The target is a VOC domain-containing protein from Actinomycetes.

Target sequence: MGETGAVPTITGFDHVALTVADLSVSVPFYTALWGLPPVASMNDGSFRRQVIALPGGTNLGLTEHDRAGAGFDPTAAGLDHIGFAVADRDELATWVRHLDGLGIEHSGPVEADYGVAVSFTDPDGVALELFVGRRAT

Starting nanobody, numbered sequentially along the chain: QLQLVESGGGLVQAGGSMRLSCAASGTGKIGLMGWHRQAPGKQRELVAKILGEGTFYDDSVKGRFTISRDNTKNTVYLQMNSLKVEDTAVYYCAAYSFKVGVTVYWGQGTQVTVSS

The two are predicted to dock like this:
């Protein structure tokens, strides 16, 4: 056995968990958005959680706590936004039509030096972004 | 203004089935829709919500009730199977915005009475 201190590896994001005000709103929102139903539910006496598998194998947890907290604020230390990778501009245009069909307000495509983004919010005001990087144009 | 009109309520024997309909009409965007109910002496409680293929059910009705929606007619349905006396209530259709601070539009309600 060598004594090397090589940096351990990870294989990527496994999951993100969001606190939500009302699962009866957030579950249908994210299920409709991704076209994927919840795959697990949890109840730990102080919260209820529904887990939605995302395309690409990561999970999104939606957690409703018994105690109400402050609403989402992107200027507070913590989460500013979540970006989701989209393959190219044609797929981003398809996403815009999908959002329109669901009645979800969004920014439309916004060009920047680093790529193109479509921004919107979830029912709790969490900032979400669909993003095509510059090299994918 | 948005109007929600429920129909399909009435009297049914325990173990029976009933289908409620709610037609939305008027101006305004309609996103999430659903059903609530209020039994005598109780507060109004959630039954089910739907957006596209996304659904949420209260635990008390899972496996017995099915919510569905025809977006081309702005109509939501509640298929109620295996009805119990405890399901007796006024059933209200609701429509919501997706944003926190949701505006809720209510129908007038339709009575469902389950007799033993």
């Amino acid at each position: 056995m060598g004594e090397t201190g090589a940096v351990p590896t990870i294989t990527g994001f496994d999951h993100v968990a969001l606190t939500v005000a009302d699962l009866s709103v957030s579950v249908p929102f994210y299920t409709a958005l991704w076209g994927l139903p919840p795959v697990a539910s949890m109840n730990d006496g102080s919260f209820r959680r529904q887990v939605i598998a995302l395309p690409g194998g990561t999970n999104l947890g939606l957690t409703e706590h018994d105690r109400a907290g402050a609403g989402f604020d992107p200027t507070a230390a913590g989460l500013d936004h979540i970006g989701f990778a989209v393959a190219d501009r044609d797929e981003l245009a398809t996403w815009v039509r999908h959002l329109d069909g669901l009645g979800i307000e969004h920014s439309g495509p916004v060009e920047a030096d680093y790529g193109v983004a479509v921004s919107f919010t979830d029912p709790d005001g969490v900032a979400l972004e669909l993003f095509v990087g510059r090299r994918a144009t | 203004q948005l109007q929600l009109v429920e129909s399909g309520g009435g009297l049914v024997q325990a173990g029976g089935s009933m289908r409620l309909s709610c037609a939305a009409s008027g101006t305004g965007k309609i996103g999430l829709m659903g059903w609530h109910r209020q039994a005598p002496g109780k507060q109004r409680e959630l039954v089910a919500k739907i957006l596209g293929e996304g659904t949420f059910y209260d635990d008390s009705v899972k496996g017995r009730f099915t919510i569905s929606r025809d977006n081309t007619k702005n109509t939501v349905y509640l298929q109620m199977n295996s009805l119990k006396v405890e399901d007796t209530a006024v059933y209200y259709c609701a429509a919501y915005s997706f944003k926190v601070g949701v505006t809720v539009y209510w129908g007038q309600g339709t009575q469902v009475t389950v007799s033993s």

All structures and binding effects described here come from computed predictions rather than measurements.

## Round 1: positions 97 and 100

The starting nanobody is the first template, the design on which changes are made. Its CDR3 loop receives S to V at position 97 and V to G at position 100, where neither original residue has a steady target contact. With these changes, the binder likely ranks far below the template. No reliable bound arrangement emerges, so contacts cannot explain the loss, though glycine may make the loop too flexible.

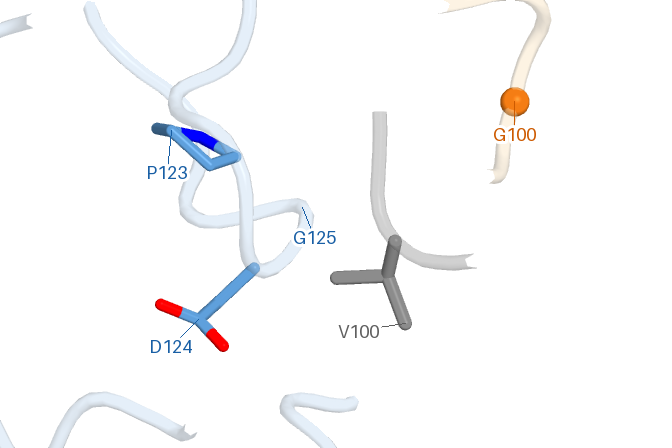
V to G at position 100, overlaid on the template's pose, with the old side chain gray, the new residue orange and target P123, D124 and G125 blue. The close-ups each come from a single predicted structure, whose polar contacts are dashed; the text counts only contacts that most of the models share.

## Round 2: positions 49 and 98

The changes are K to V at position 49 and F to Y at position 98. Binder K49, in CDR2, forms a salt bridge with target D22 and a hydrogen bond with target S24, while F98 rests against target F29. Carrying both, the binder is predicted to be greatly impaired in binding, and its placement is uncertain. Valine cannot reproduce lysine's polar bonds, and tyrosine's hydroxyl may suit a nonpolar surface poorly.

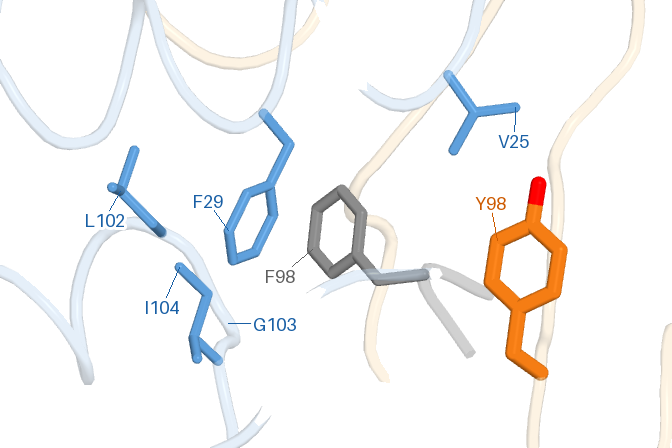
F to Y at position 98, overlaid on the template's pose near target V25, F29 and I104.

## Round 3: positions 49, 51 and 98

This round combines K to R at position 49, L to T at position 51 and F to E at position 98. Binder L51 lies against target P28, F29 and A32, and the other two make the contacts just described. The modelled interaction suffers badly, leaving no dependable pose. Arginine keeps the positive charge, so turning two hydrophobic side chains polar is the likelier cause.

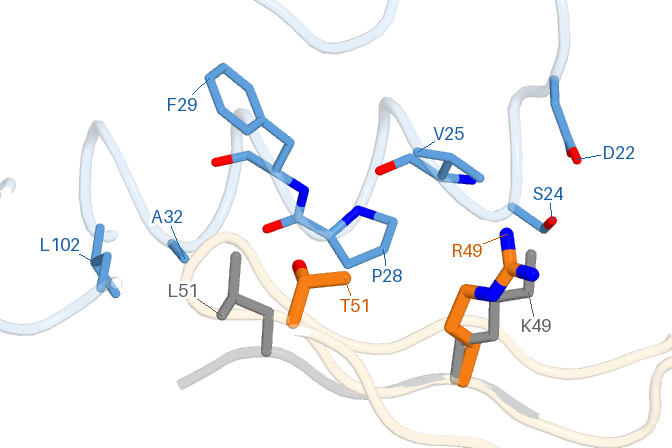
K to R at position 49 and L to T at position 51, overlaid on the template's pose near target D22, S24, P28 and F29.

## Round 4: position 54

The only change is G to Y at position 54, where the CDR2 glycine just grazes target P28, T31 and A32. The predicted outcome for target engagement is a large improvement, and this variant becomes the template.

Y54 lies against target T31, A32 and G35, so its ring probably helps by covering helical surface that glycine leaves open. The binder also shifts. Its K29 gains a salt bridge with target D100, K49 a hydrogen bond to the backbone of target S24, and F56 a contact with target T31. In exchange, binder K49, L51 and F56 lose their contacts with target D22, P28 and L23, respectively. One side chain can thus rearrange contacts well beyond its own.

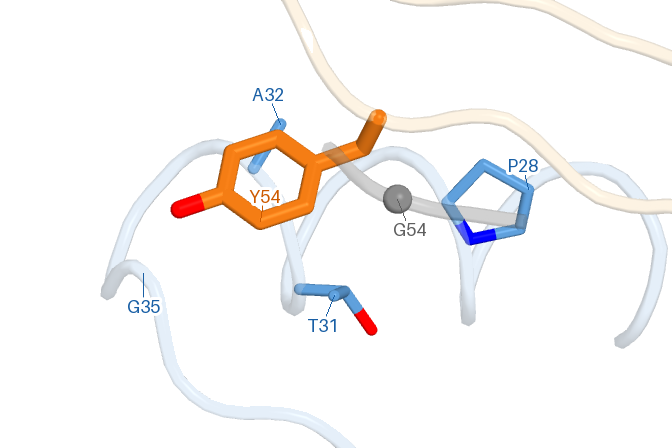
G to Y at position 54, beside target P28, T31, A32 and G35.

## Round 5: positions 31, 49 and 100

Next come G to Y at position 31, K to V at position 49 and V to S at position 100. Binder G31 brushes target L102 and G103, K49 hydrogen-bonds to target S24, and V100 brushes target T121. With this set, the binder likely ranks far below the template, and it cannot be placed reliably. Losing lysine's bonds or crowding the glycine site could each be responsible.

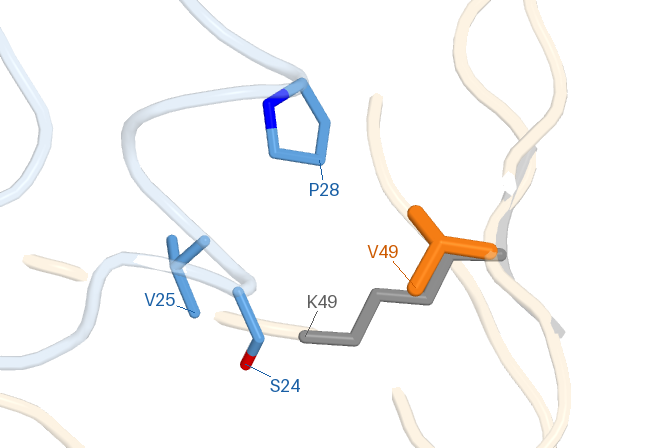
K to V at position 49, overlaid on the template's pose near target S24, V25 and P28.

## Round 6: position 102

The single change is V to L at position 102. This CDR3 valine sits against target P123, and their backbones share a hydrogen bond. Carrying leucine, the binder is expected to bind far more weakly, with no settled pose. Both residues are hydrophobic, so shape probably matters: valine is shorter and branches next to the backbone, which may help the two chains pair.

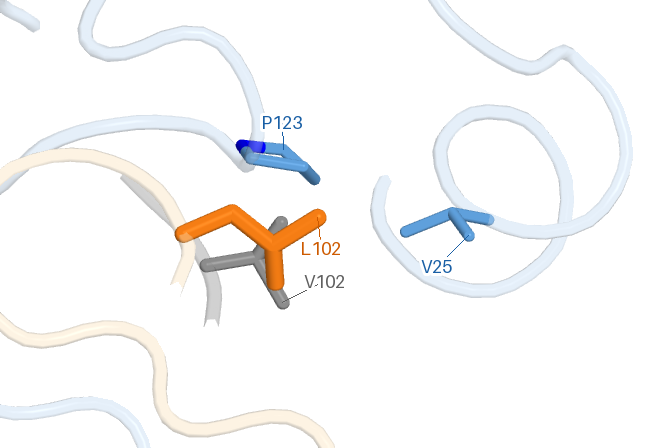
V to L at position 102, beside target V25 and P123.

## Round 7: positions 31, 54 and 100

This variant has G to R at position 31, Y to N at position 54 and V to T at position 100. Binder Y54 covers target T31, A32 and G35, while the other two touch the target only lightly. The predicted interaction suffers heavily, and no trustworthy contacts remain to inspect. Asparagine plausibly gives up the ring's broad packing, although its companions may contribute.

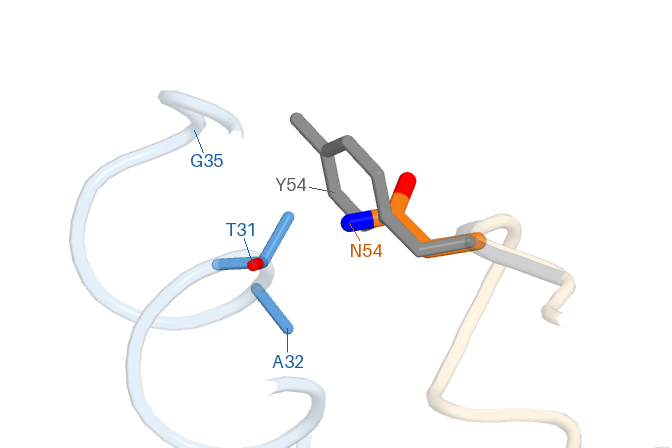
Y to N at position 54, overlaid on the template's pose near target T31, A32 and G35.

## Round 8: positions 55, 103 and 104

The changes are T to P at position 55, T to L at position 103 and V to R at position 104. None of the old residues holds a steady target contact. The computed outcome for engagement is a large loss. Binder R104 grazes target D22, L51 gains contact with target F29, and P55 and L103 have no lasting partner. These contacts do not explain the result, though proline might distort CDR2 between binder Y54 and F56.

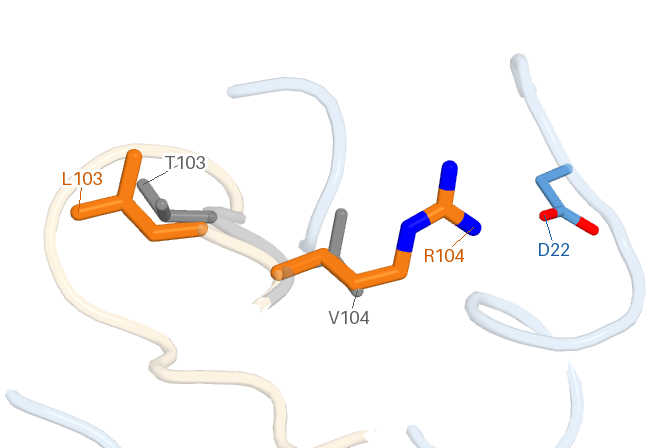
V to R at position 104 and T to L at position 103, with target D22.

## Round 9: positions 30, 56 and 101

Here I to S at position 30 joins F to V at position 56 and G to F at position 101. Binder I30 skims target L102 and G103, F56 rests on target P28 and T31, and the G101 backbone hydrogen-bonds to target T121. So changed, the binder likely ranks far below the template, and its pose is unresolved. Valine may be too small to replace the ring, and phenylalanine too bulky to replace glycine.

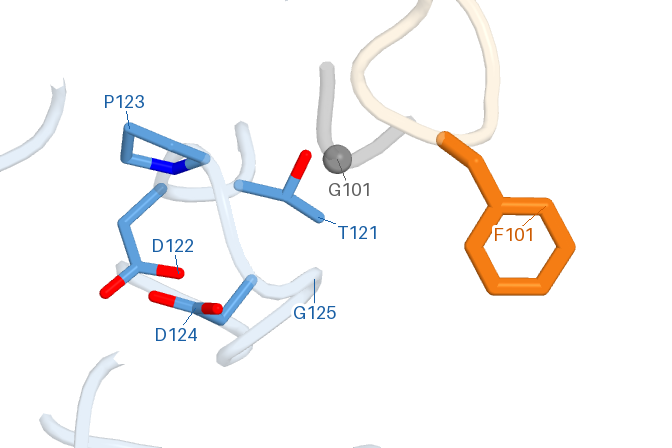
G to F at position 101, overlaid on the template's pose near target T121 through G125.

## Round 10: positions 54, 101 and 102

This round makes Y to V at position 54, G to T at position 101 and V to L at position 102. Binder Y54 meets target T31, A32 and G35, while G101 and V102 hold target T121 and P123. Carrying all three, the binder is predicted to be severely impaired, with no clear docking position. The leucine is damaging alone in round 6, so this says little about the other two.

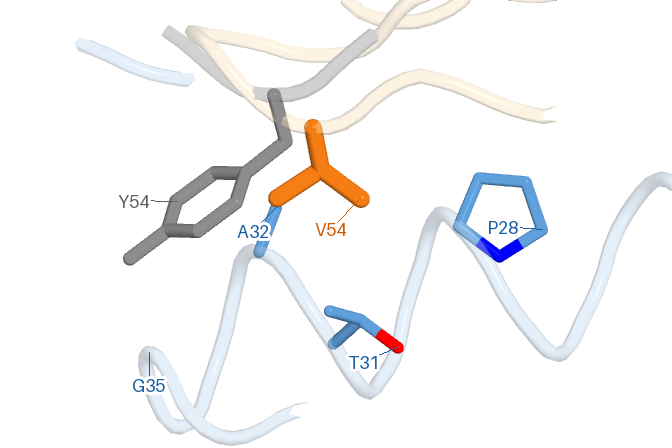
Y to V at position 54, beside target P28, T31, A32 and G35.

## Round 11: positions 29, 56 and 102

The changes are K to S at position 29, F to Y at position 56 and V to S at position 102. Binder K29, in CDR1, pairs with target D100 and leans on target G103. Binder F56 covers target P28 and T31, and V102 meets target P123. The modelled interaction suffers greatly, and its geometry is uncertain. The small serines probably sacrifice a salt bridge and nonpolar packing, but no change is isolated.

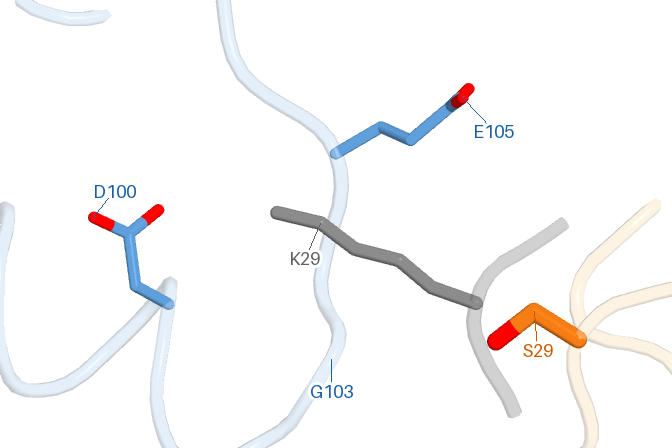
K to S at position 29, beside target D100, G103 and E105.

## Round 12: positions 49 and 98

K to I at position 49 accompanies F to I at position 98. Binder K49 bonds to target S24. In this template, F98 nestles among target V25, F29, I104 and P123 and pairs its backbone with that of target E105. The expected outcome for engagement is a large loss, without a credible pose. Isoleucine lacks lysine's hydrogen-bonding group and probably cannot fill the space a ring occupies.

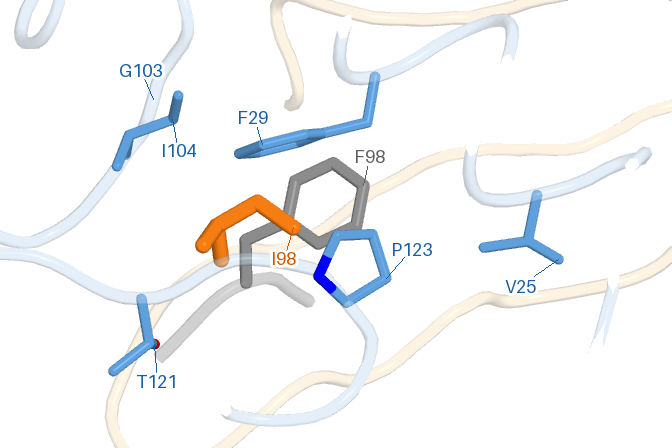
F to I at position 98, among target V25, F29, I104 and P123.

## Round 13: positions 96 and 98

The changes are Y to A at position 96 and F to D at position 98. Binder Y96 touches target V25, part of the hydrophobic patch that F98 occupies. With this pair, the binder likely ranks far below the template. Its placement is unreliable, but removing both rings and bringing a charge to a nonpolar patch offers a plausible explanation.

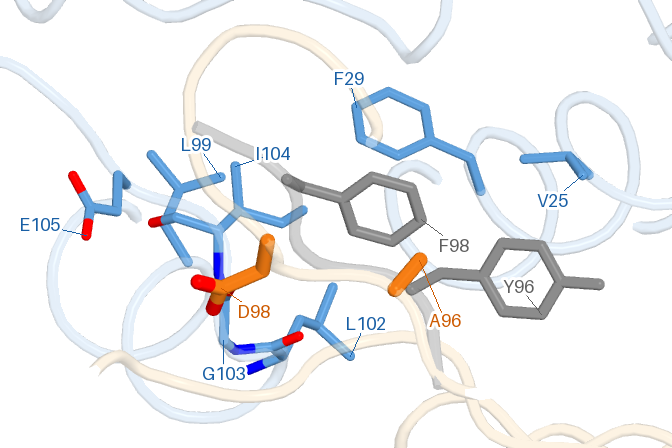
F to D at position 98 and Y to A at position 96, overlaid on the template's pose near target V25, F29 and I104.

## Round 14: positions 29, 99 and 102

This variant has K to T at position 29, K to A at position 99 and V to L at position 102. Binder K29 pairs with target D100, and V102 meets target P123. Binder K99 lies against target E105 and bonds through its backbone to target T121. Carrying these changes, the binder is predicted to bind much more weakly, with no well-defined pose. The leucine could account for that alone, so the value of the lysines stays unclear.

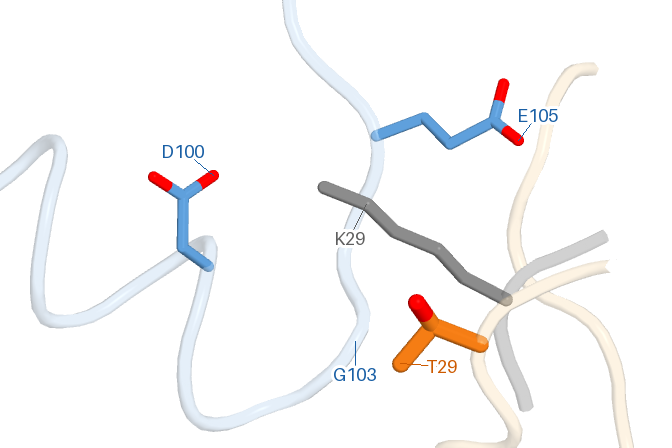
K to T at position 29, beside target D100, G103 and E105.

## Round 15: positions 100 and 104

V to N at position 100 comes with V to E at position 104. Binder V100 only brushes target T121, and V104 has no steady partner. The predicted interaction benefits greatly, and both changes enter the template.

The backbone of binder N100 now hydrogen-bonds to target T121, while K99 loses its equivalent bond, which may reflect a better-seated loop. Binder E104 sits near target D22, where like charges should repel. The contacts therefore do not readily explain so large a gain, and neither change can take the credit alone.

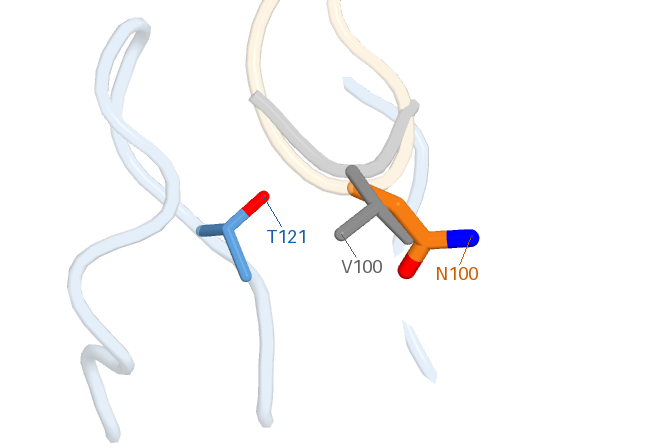
V to N at position 100, beside target T121.

## Round 16: positions 54 and 56

The changes are Y to R at position 54 and F to Y at position 56. Together, the old rings cover target P28, T31, A32 and G35. The computed outcome for engagement is a large loss, and no dependable arrangement appears. Flexible, charged arginine may fit this uncharged surface poorly. Tyrosine at position 56 also features in the round 11 loss, but again has company.

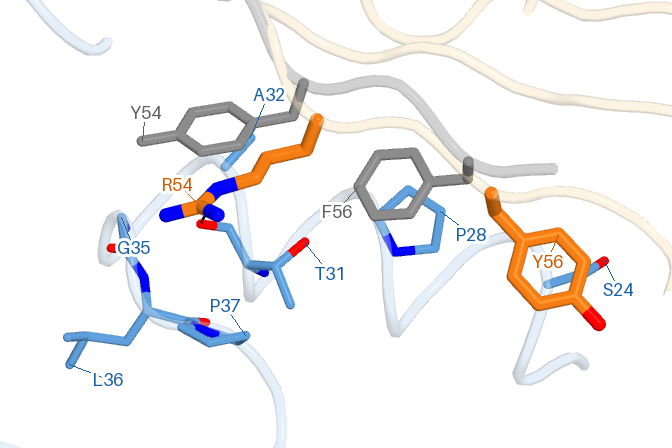
Y to R at position 54 and F to Y at position 56, beside target P28, T31, A32 and G35.

## Round 17: positions 28, 52 and 97

This round brings G to L at position 28, G to A at position 52 and S to V at position 97. Binder G52 grazes target L102, and the others have no steady contact. With these changes, the binder likely ranks above the template, and all three are kept.

The new residues touch the target no more than the old ones, but binder K29 gains a hydrogen bond to the backbone of target D100. Replacing glycines may steady the loops. Valine at position 97 is tolerated here, which points suspicion in round 1 toward the glycine, although the templates differ.

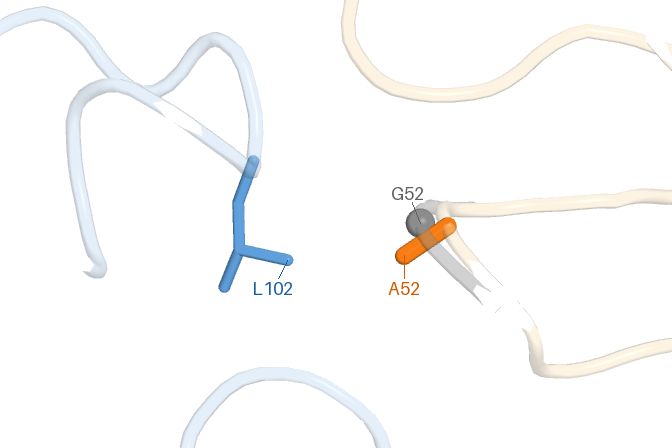
G to A at position 52, beside target L102.

## The best design and what the target wants

The round 17 variant is the best overall, predicted to bind far better than the start. It carries L28, A52, Y54, V97, N100 and E104.

Final sequence: QLQLVESGGGLVQAGGSMRLSCAASGTLKIGLMGWHRQAPGKQRELVAKILAEYTFYDDSVKGRFTISRDNTKNTVYLQMNSLKVEDTAVYYCAAYVFKNGVTEYWGQGTQVTVSS

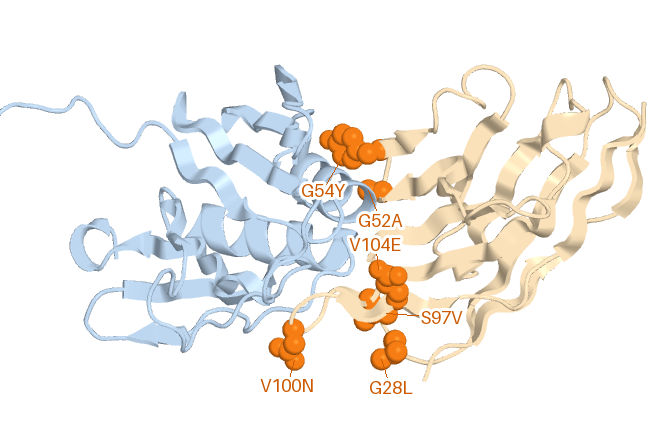
The final complex, with the target pale blue, the binder pale orange and side chains that differ from the start as orange spheres.

The predictions favor a binder that covers the target's helical surface from V25 to A32 with aromatic and hydrophobic side chains: L32, L51, Y54, F56, Y96 and F98. Of these, only Y54 has its benefit isolated. Lysines at binder positions 29 and 49 add polar bonds to target D100 and S24. In CDR3, the backbones of F98, N100, G101 and V102 bond to target E105, T121 and P123, and compact valine is preferred to leucine at position 102.

That leucine is the clearest thing to avoid. Combined changes also argue, less directly, against removing the rings at binder positions 54, 56, 96 and 98, replacing K49 with a nonpolar residue, or adding bulk at G31 and G101.